# Reading the interface between a minibinder and a MazG-related protein

The target, a bacterial MazG-related protein: MSEKVKVALKWLKELLDADGVEYQIVGGLAATIHGGSREIADIDLYIHNFDANKVLARVSQFISKPLIHYAEYGWDLEYFQLVYQDQKIEIGLSHNTKIQSALDGSWHQLEIDFSESVSKSYLGIELPVIPVHHLVEYKRILGREVDLIDIQELTLDI

The starting minibinder, 63 residues long: MNLTPEERERRIRIIEIYVAGRYIIKAILAIGKKLGGENSPETKAAVEAVKENMRKAVKKARQ

Here is the predicted structure of the unmutated complex.
């Protein structure tokens, strides 16, 4: 499990850094990097919308889901999915991403601020990660059981 | 949404306990930093007290 994640992260970081693509690790991986205990299923990150075509060109052989507007299961965003050596990678476009509260069904703009990324070492790899307070805020909005677990761990591990 | 009204209210309460506690902890650390002692035993003890109260409140909310 962690070897697949490490291999994919190293590859992804080298690719994005080489092209000067600004990105931010988010989601369950970010929660784990900040001290959470959940096992990682996917590598989740955001890039700027204006970098989308450049990245797609570089990763074309690994695309498992093309760039589409996805509007289901409480998400409304443009994203694409890669599979690199059996590791799923989901890349969202930061502009105009919306999330739906599982608590009351309301929709909210998700704000990704790349200038606020925190550099963290994970599996020996330095990664730009969403700050804990931003991660907690959007998980508070989502309000799913897994989000509750992440909020608890992110708070009690301070 | 498959939550009963009670399950939803319980989840909301637990989330708010952690969110409020996190803000309180950040305030304690900010005050400690302004006073030159965010890593002081007094500041750390205050943070741990908040965490313990949060654990108790969440445990009660889950019952």
């Amino acid at each position: 499990m962690s070897e697949k994640v490490k291999v994919a992260l190293k590859w992804l970081k080298e690719l994005l850094d080489a092209d000067g693509v600004e990105y931010q690790i988010v989601g369950g991986l970010a929660a784990t990097i900040h001290g959470g205990s959940r096992e990682i299923a996917d590598i989740d990150l955001y890039i700027h919308n204006f970098d989308a075509n450049k990245v797609l060109a570089r990763v074309s052989q690994f695309i498992s889901k093309p760039l589409i507007h996805y509007a289901e299961y409480g998400w409304d965003l443009e994203y694409f999915q890669l599979v690199y050596q059996d590791q799923k990678i989901e890349i969202g476009l930061s502009h105009n991403t919306k999330i739906q509260s599982a608590l009351d069904g309301s929709w909210h703009q998700l704000e990704i601020d790349f200038s606020e990324s925190v550099s963290k070492s994970y599996l020996g790899i330095e990664l730009p990660v969403i700050p804990v307070h931003h991660l907690v805020e959007y998980k508070r909005i989502l309000g799913r059981e897994v989000d509750l677990i992440d909020i608890q761990e992110l708070t009690l591990d301070i | 949404m498959n939550l009963t009204p009670e399950e939803r209210e319980r989840r909301i309460r637990i989330i708010e306990i952690y969110v409020a506690g996190r803000y309180i902890i950040k305030a304690i650390l900010a005050i400690g930093k302004k006073l030159g002692g965010e890593n002081s035993p007094e500041t750390k003890a205050a943070v741990e007290a908040v965490k313990e109260n949060m654990r108790k409140a969440v445990k009660k909310a889950r019952q």

The site is a mostly helical stretch at the target's C-terminal end, from Val132 to Ile158, together with a loop around Leu103. It mixes nonpolar side chains such as Val132 and Leu148 with charged ones, notably Arg140 and Glu145. The binder's first helix lies across this surface, while its second reaches Thr155, Leu156 and Ile158. Throughout, residues numbered above 100 belong to the target, and the rest to the binder.

All structures and outcomes here are computed predictions, judged at the interface rather than measured. Each mutant is made from and compared with the baseline, the best design so far, which is initially the starting sequence.

## 1. I12W and K51F

The double mutant I12W, K51F is a poorer predicted binder. In the baseline, Ile12 rests against the target's Leu103, while Lys51 donates hydrogen bonds to the backbone of Leu156 and Ile158. A phenylalanine side chain cannot make those bonds, but the mutant cannot be placed reliably, and neither mutation can be blamed alone.

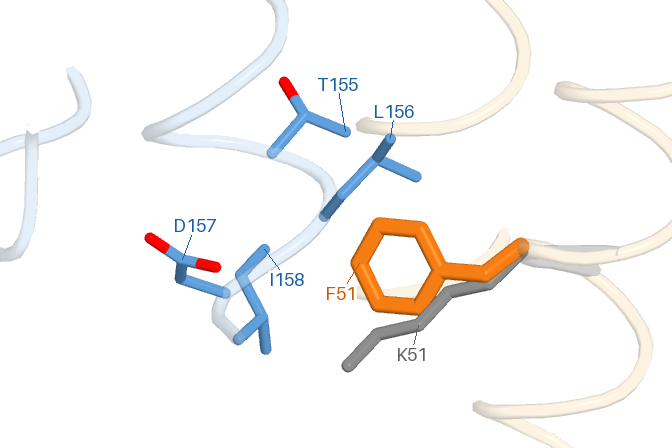
K51F overlaid on the baseline pose near target Leu156 and Ile158, with the old side chain gray, the new one orange and target residues blue. Each close-up shows one of several predicted models, with close polar atoms joined by dashes; the text follows the consensus of the predictions, so the two can differ.

## 2. V19W

V19W also gives a poorer predicted binder. Val19, in the first helix, sits against the target's Arg140. The much larger tryptophan may be hard to accommodate there, although the mutant's position is too uncertain to show it.

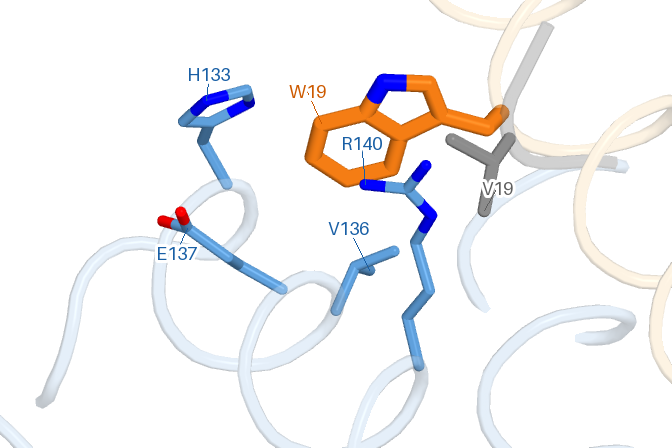
V19W beside target His133, Val136, Glu137 and Arg140.

## 3. E16A

With E16A, predicted binding is about unchanged, and the baseline stays. Glu16 forms a salt bridge with the target's Arg140, whereas alanine makes no lasting contact. The bridge apparently adds little, as is common when water competes for both charges.

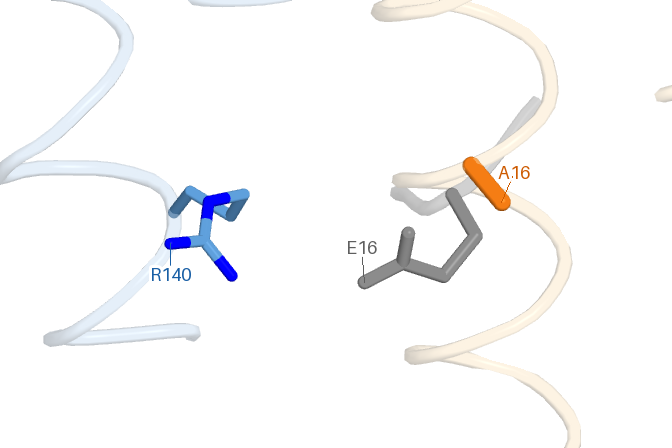
E16A opposite target Arg140.

## 4. M1N

M1N yields a comparable predicted binder and is not kept. Met1, in the binder's N-terminal loop, touches the target's Ala102, and asparagine hydrogen-bonds to that residue's backbone instead. Exchanging contacts at a potentially mobile chain end seems to matter little.

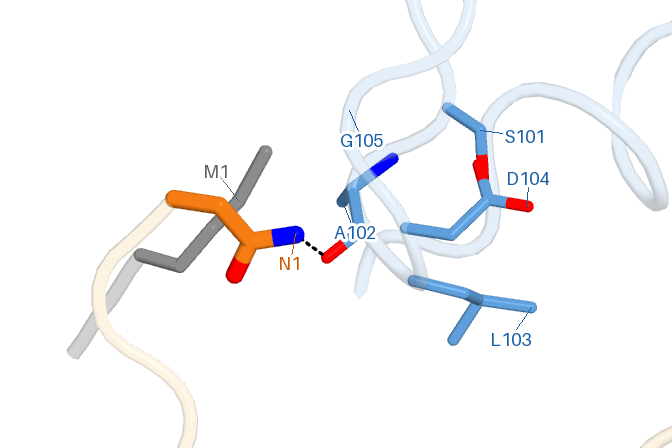
M1N beside the target loop from Ser101 to Gly105.

## 5. K26Q

The K26Q mutant is a far better predicted binder and becomes the baseline. Neither lysine nor glutamine at this first-helix position contacts the target consistently, but Arg22, a turn away, gains a hydrogen bond to the backbone of Leu154. Removing a neighboring positive charge may help Arg22 settle, though the contacts do not fully explain so large a gain.

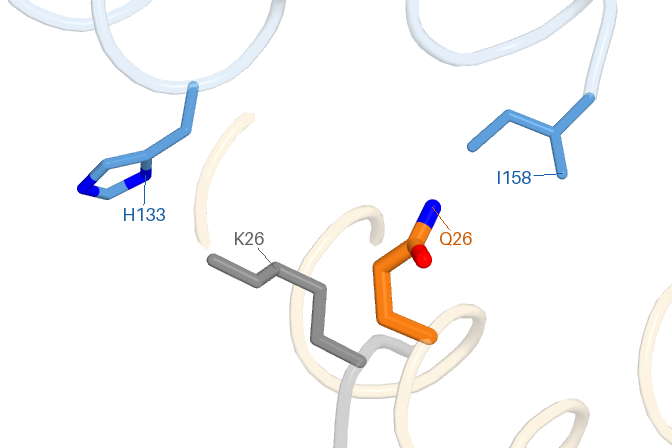
K26Q with target His133 and Ile158.

## 6. K51R

K51R makes a far poorer predicted binder. Lys51, in the second helix, lies against Leu156 and hydrogen-bonds to the backbone at the target's tail; with arginine, no dependable arrangement of the complex emerges. Since both are positive, the site may require lysine's compact amino group rather than charge alone.

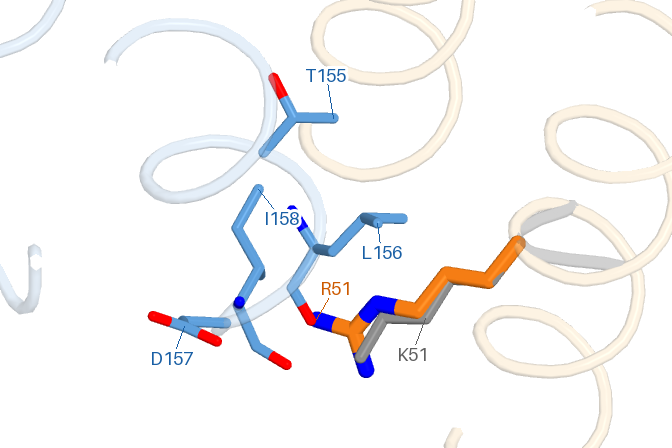
K51R overlaid on the baseline pose beside target Thr155 to Ile158.

## 7. M54Y

A far poorer predicted binder results from M54Y. Met54, in the second helix, touches Thr155, while tyrosine meets Leu156. New contacts appear, including a hydrogen bond from Arg55 to the Leu156 backbone, but Tyr18 loses Leu148, and Arg22 and Ile25 both lose Ile158. The rigid ring may shift how the first helix sits.

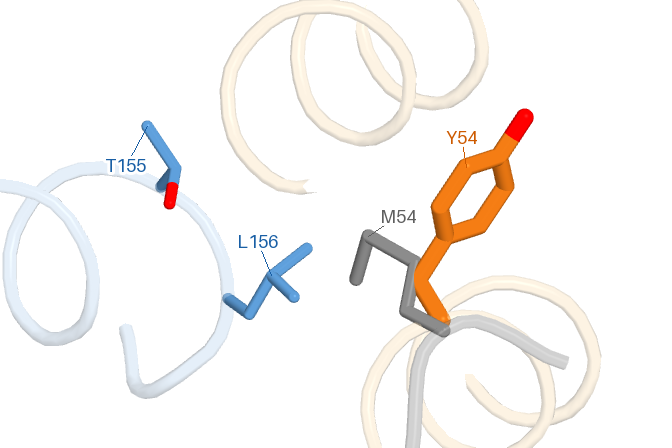
M54Y beside target Thr155 and Leu156.

## 8. R22F

R22F produces a far better predicted binder and joins K26Q in the baseline. Arg22 contacts Val132, Val136 and Ile158 and hydrogen-bonds to the Leu154 backbone. Phenylalanine gives up the bond, keeps those nonpolar neighbors and adds His133 and Thr155. Next door, Tyr23 gains a hydrogen bond to Glu137. This largely hydrophobic patch probably suits an aromatic ring better than a charge, which is costly to shield from water.

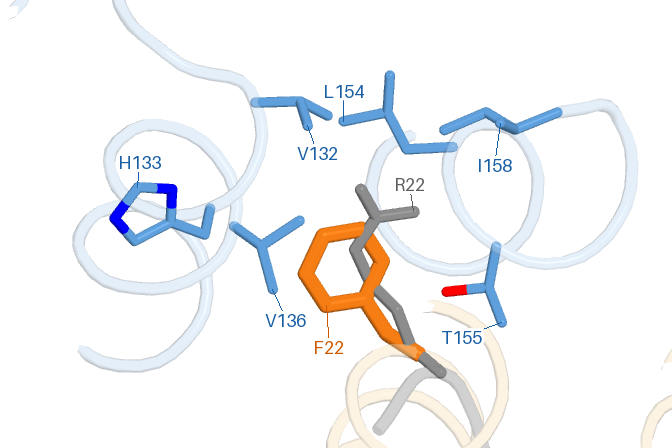
R22F among target Val132, His133, Val136, Leu154, Thr155 and Ile158.

## 9. I15Y

With I15Y, the design is a much poorer predicted binder. Ile15, midway along the first helix, fits against Arg140, Gly143 and Leu148. Tyrosine retains these, reaches Asp147 and Ile151, and hydrogen-bonds to the backbone of Arg144 and Leu148. The added contacts do not explain the decline; crowding or burial of the hydroxyl may outweigh them.

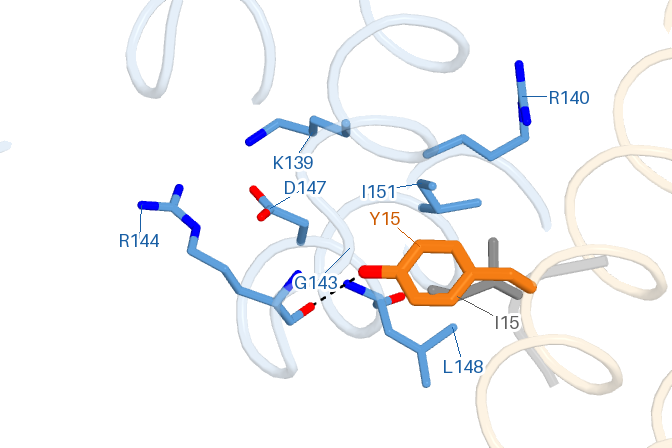
I15Y among target Arg140, Gly143, Arg144, Asp147, Leu148 and Ile151.

## 10. M1I

M1I leaves predicted binding about the same and is not carried forward. Met1 now touches Ala102, Leu103 and Asp104, while isoleucine moves along the loop to Asp104 and Gly105. Again, the binder's first residue seems tolerant.

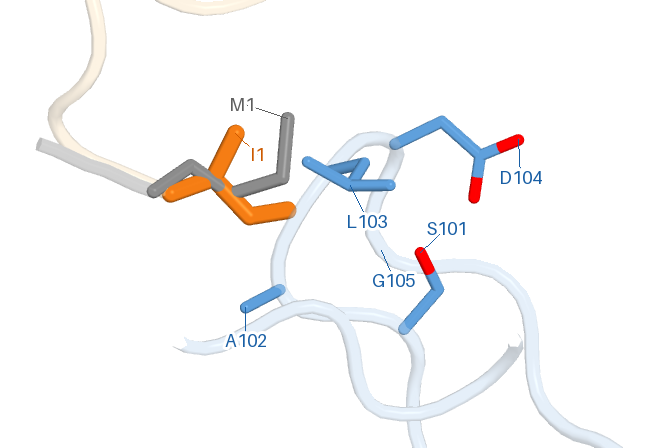
M1I beside target Ser101 to Gly105.

## 11. V19W and F22H

Together, V19W and F22H give a far poorer predicted binder. Trp19 adds Val136 and Glu137 to its Arg140 contact. The more polar His22 keeps His133 and Thr155 but loses Val132, Val136 and Ile158, and Ile15 slips off Gly143 and Leu148. Lost hydrophobic packing is a plausible cause, but V19W was unfavorable alone earlier, so both mutations may contribute.

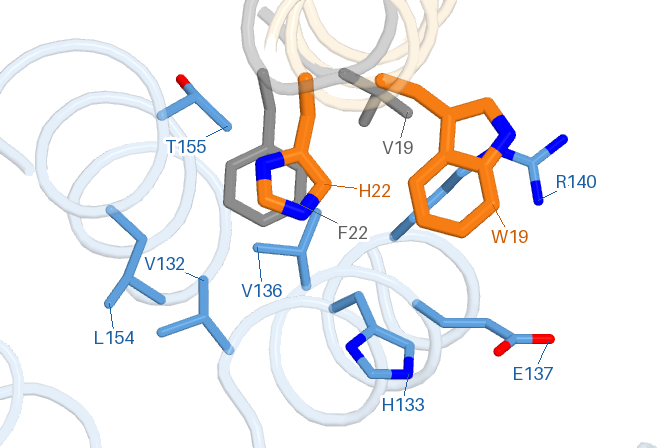
F22H and V19W with target Val132, His133, Val136, Glu137, Arg140 and Thr155.

## 12. R11K

The R11K mutant is a poorer predicted binder. Both residues, early in the first helix, touch Leu103 and form a salt bridge with Glu145, but only arginine hydrogen-bonds to the Gly143 backbone. Ile12 also loses Leu103. Arginine's branched guanidinium group likely helps by engaging two partners at once.

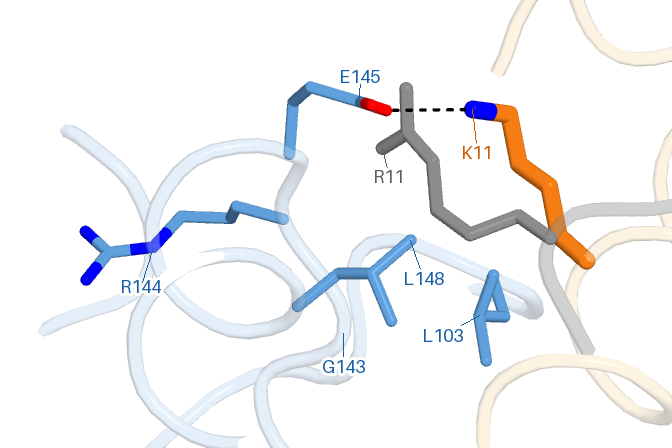
R11K near target Leu103, Gly143 and Glu145.

## 13. F22N

F22N leads to a poorer predicted binder. Asparagine hydrogen-bonds to Thr155 and the Leu154 backbone, but abandons the ring's contacts with Val132, His133, Val136 and Ile158. As with arginine here, polar bonds appear to be worth less than aromatic coverage of the patch.

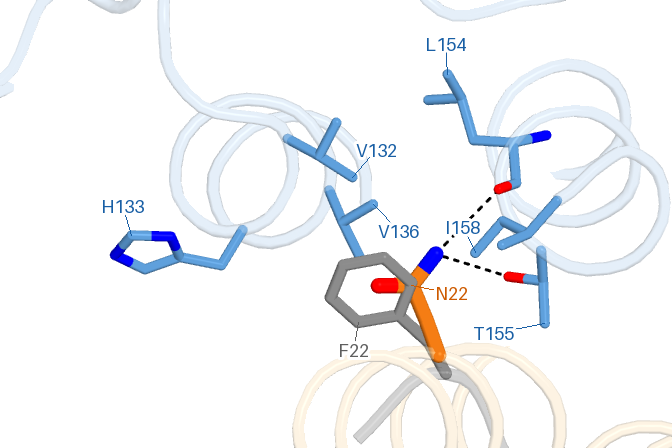
F22N among target Val132, His133, Val136, Leu154, Thr155 and Ile158.

## 14. E16K

E16K turns the design into a far poorer predicted binder. The salt bridge to Arg140 disappears, lysine finds no stable partner, and neighboring Ile15 loses Gly143 and Leu148. Because alanine was tolerated on an earlier baseline, repulsion from Arg140 is a likelier cause than the missing bridge.

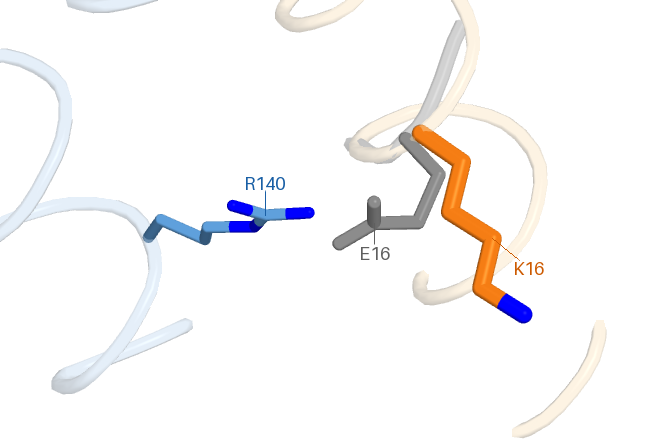
E16K opposite target Arg140.

## 15. K56R

K56R gives an essentially equivalent predicted binder, so Lys56 stays. Neither side chain at this second-helix position engages the target consistently, and the charge is preserved. Elsewhere, Ile25 gains Ile158 and Met1 loses some loop contacts, with no evident net effect.

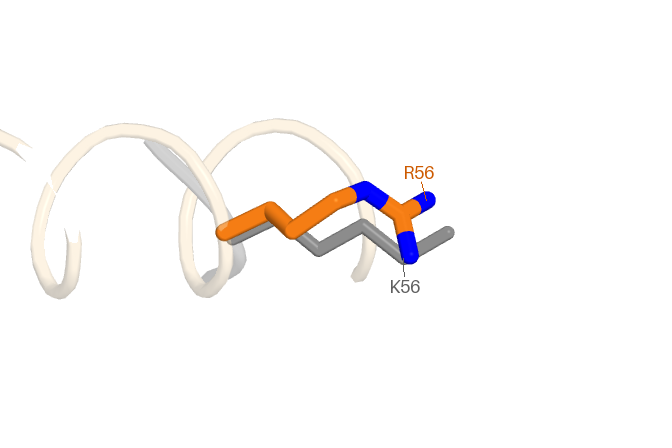
K56R, with no target residue close enough to draw.

## 16. I14Q

Predicted binding holds about level with I14Q, and the baseline is unchanged. Both isoleucine and glutamine reach from the first helix to the target's Leu148. Glutamine's methylene groups may supply all the nonpolar surface this contact needs.

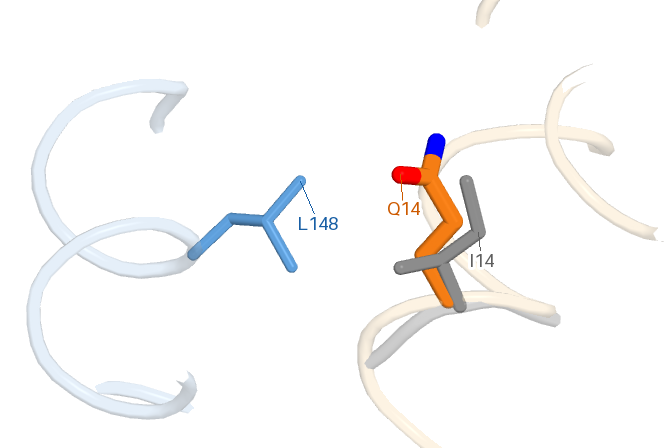
I14Q beside target Leu148.

## 17. I14F and M54N

Combining I14F with M54N makes a far poorer predicted binder. Phe14 preserves the contact with Leu148. Met54 lies against Thr155 and Leu156, whereas the short, polar Asn54 only grazes Leu156. Weaker packing at the target's tail could explain the result, but the bulk of Phe14 cannot be ruled out.

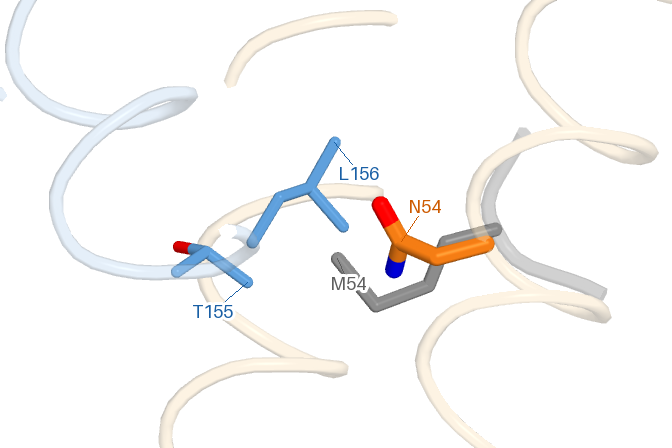
M54N beside target Thr155 and Leu156.

## 18. M1N and M54V

The mutant carrying M1N and M54V is a better predicted binder, and both mutations enter the baseline. Asn1 gives up methionine's contacts with the Leu103 loop. Val54 loses Thr155 but keeps Leu156, which Arg55 now also touches. M1N alone was neutral on the starting design, which hints that compact, nonpolar valine helps, although no mutant isolates M54V.

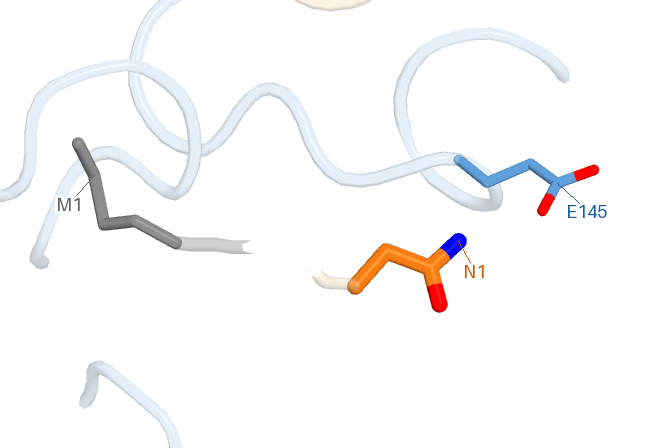
M1N with the old binder overlaid on the new pose and target Glu145 drawn.

## 19. Y18A and F22Y

Y18A with F22Y is a far poorer predicted binder. Tyr18, in the first helix, spans Leu148, Gln152 and Leu156 and hydrogen-bonds to Gln152. Alanine retains only a contact with Gln152 and the bond from its own backbone to Thr155. Tyr22 keeps phenylalanine's neighbors, adding Ile158 and a hydrogen bond to the His133 backbone. Losing the Tyr18 ring looks the likelier cause, but the two effects are not separated.

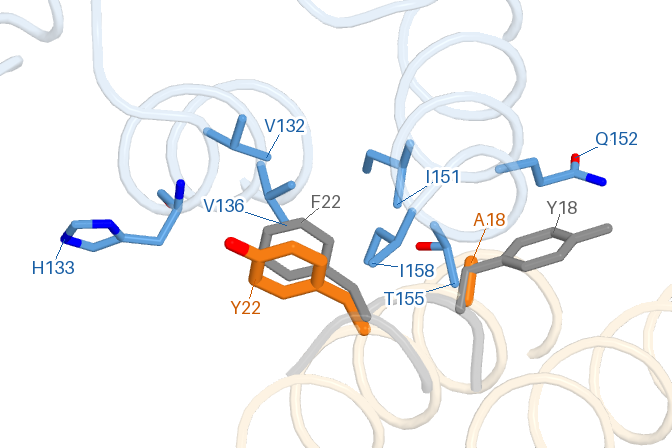
F22Y and Y18A with target Val132, His133, Val136, Gln152, Thr155 and Ile158.

## The final design

The best design is mutant 18, which carries M1N, R22F, K26Q and M54V. It is a far better predicted binder than the start, and its interface is modelled with confidence.

Its sequence: NNLTPEERERRIRIIEIYVAGFYIIQAILAIGKKLGGENSPETKAAVEAVKENVRKAVKKARQ

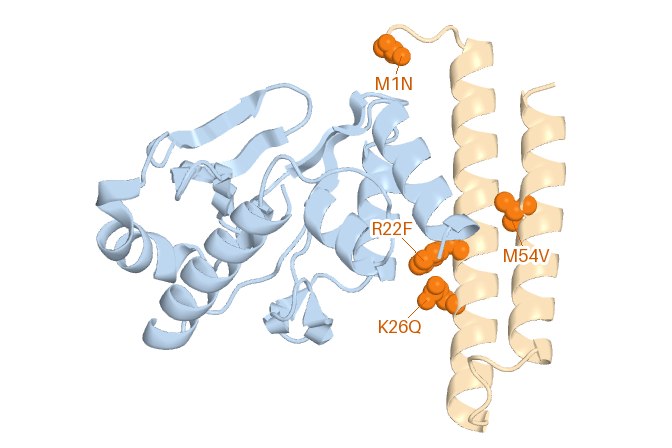
The final complex, with the target pale blue, the binder pale orange and side chains that differ from the start as orange spheres.

## What this target wants from a binder

Along the first helix, the predictions favor phenylalanine at position 22, covering the target's Val132, His133 and Val136, and arginine at 11, reaching Gly143 and Glu145. Between them, they favor modest aliphatic residues at 15 and 19 against Arg140, and probably tyrosine at 18 across Leu148, Gln152 and Leu156. Glutamine is strongly preferred to lysine at 26, despite making no lasting contact.

On the second helix, they favor lysine at 51 for the backbone of the target's tail, and probably a compact nonpolar residue at 54 against Leu156. Positions 1 and 56 tolerate the mutations tried, as 14 tolerates glutamine and 16 alanine.

The predictions disfavor large aromatics at 15, 19 and 54, a positive charge at 16, and arginine or asparagine at 22. They also disfavor exchanging lysine and arginine at 11 or 51, where side-chain shape appears to matter even when the charge is kept.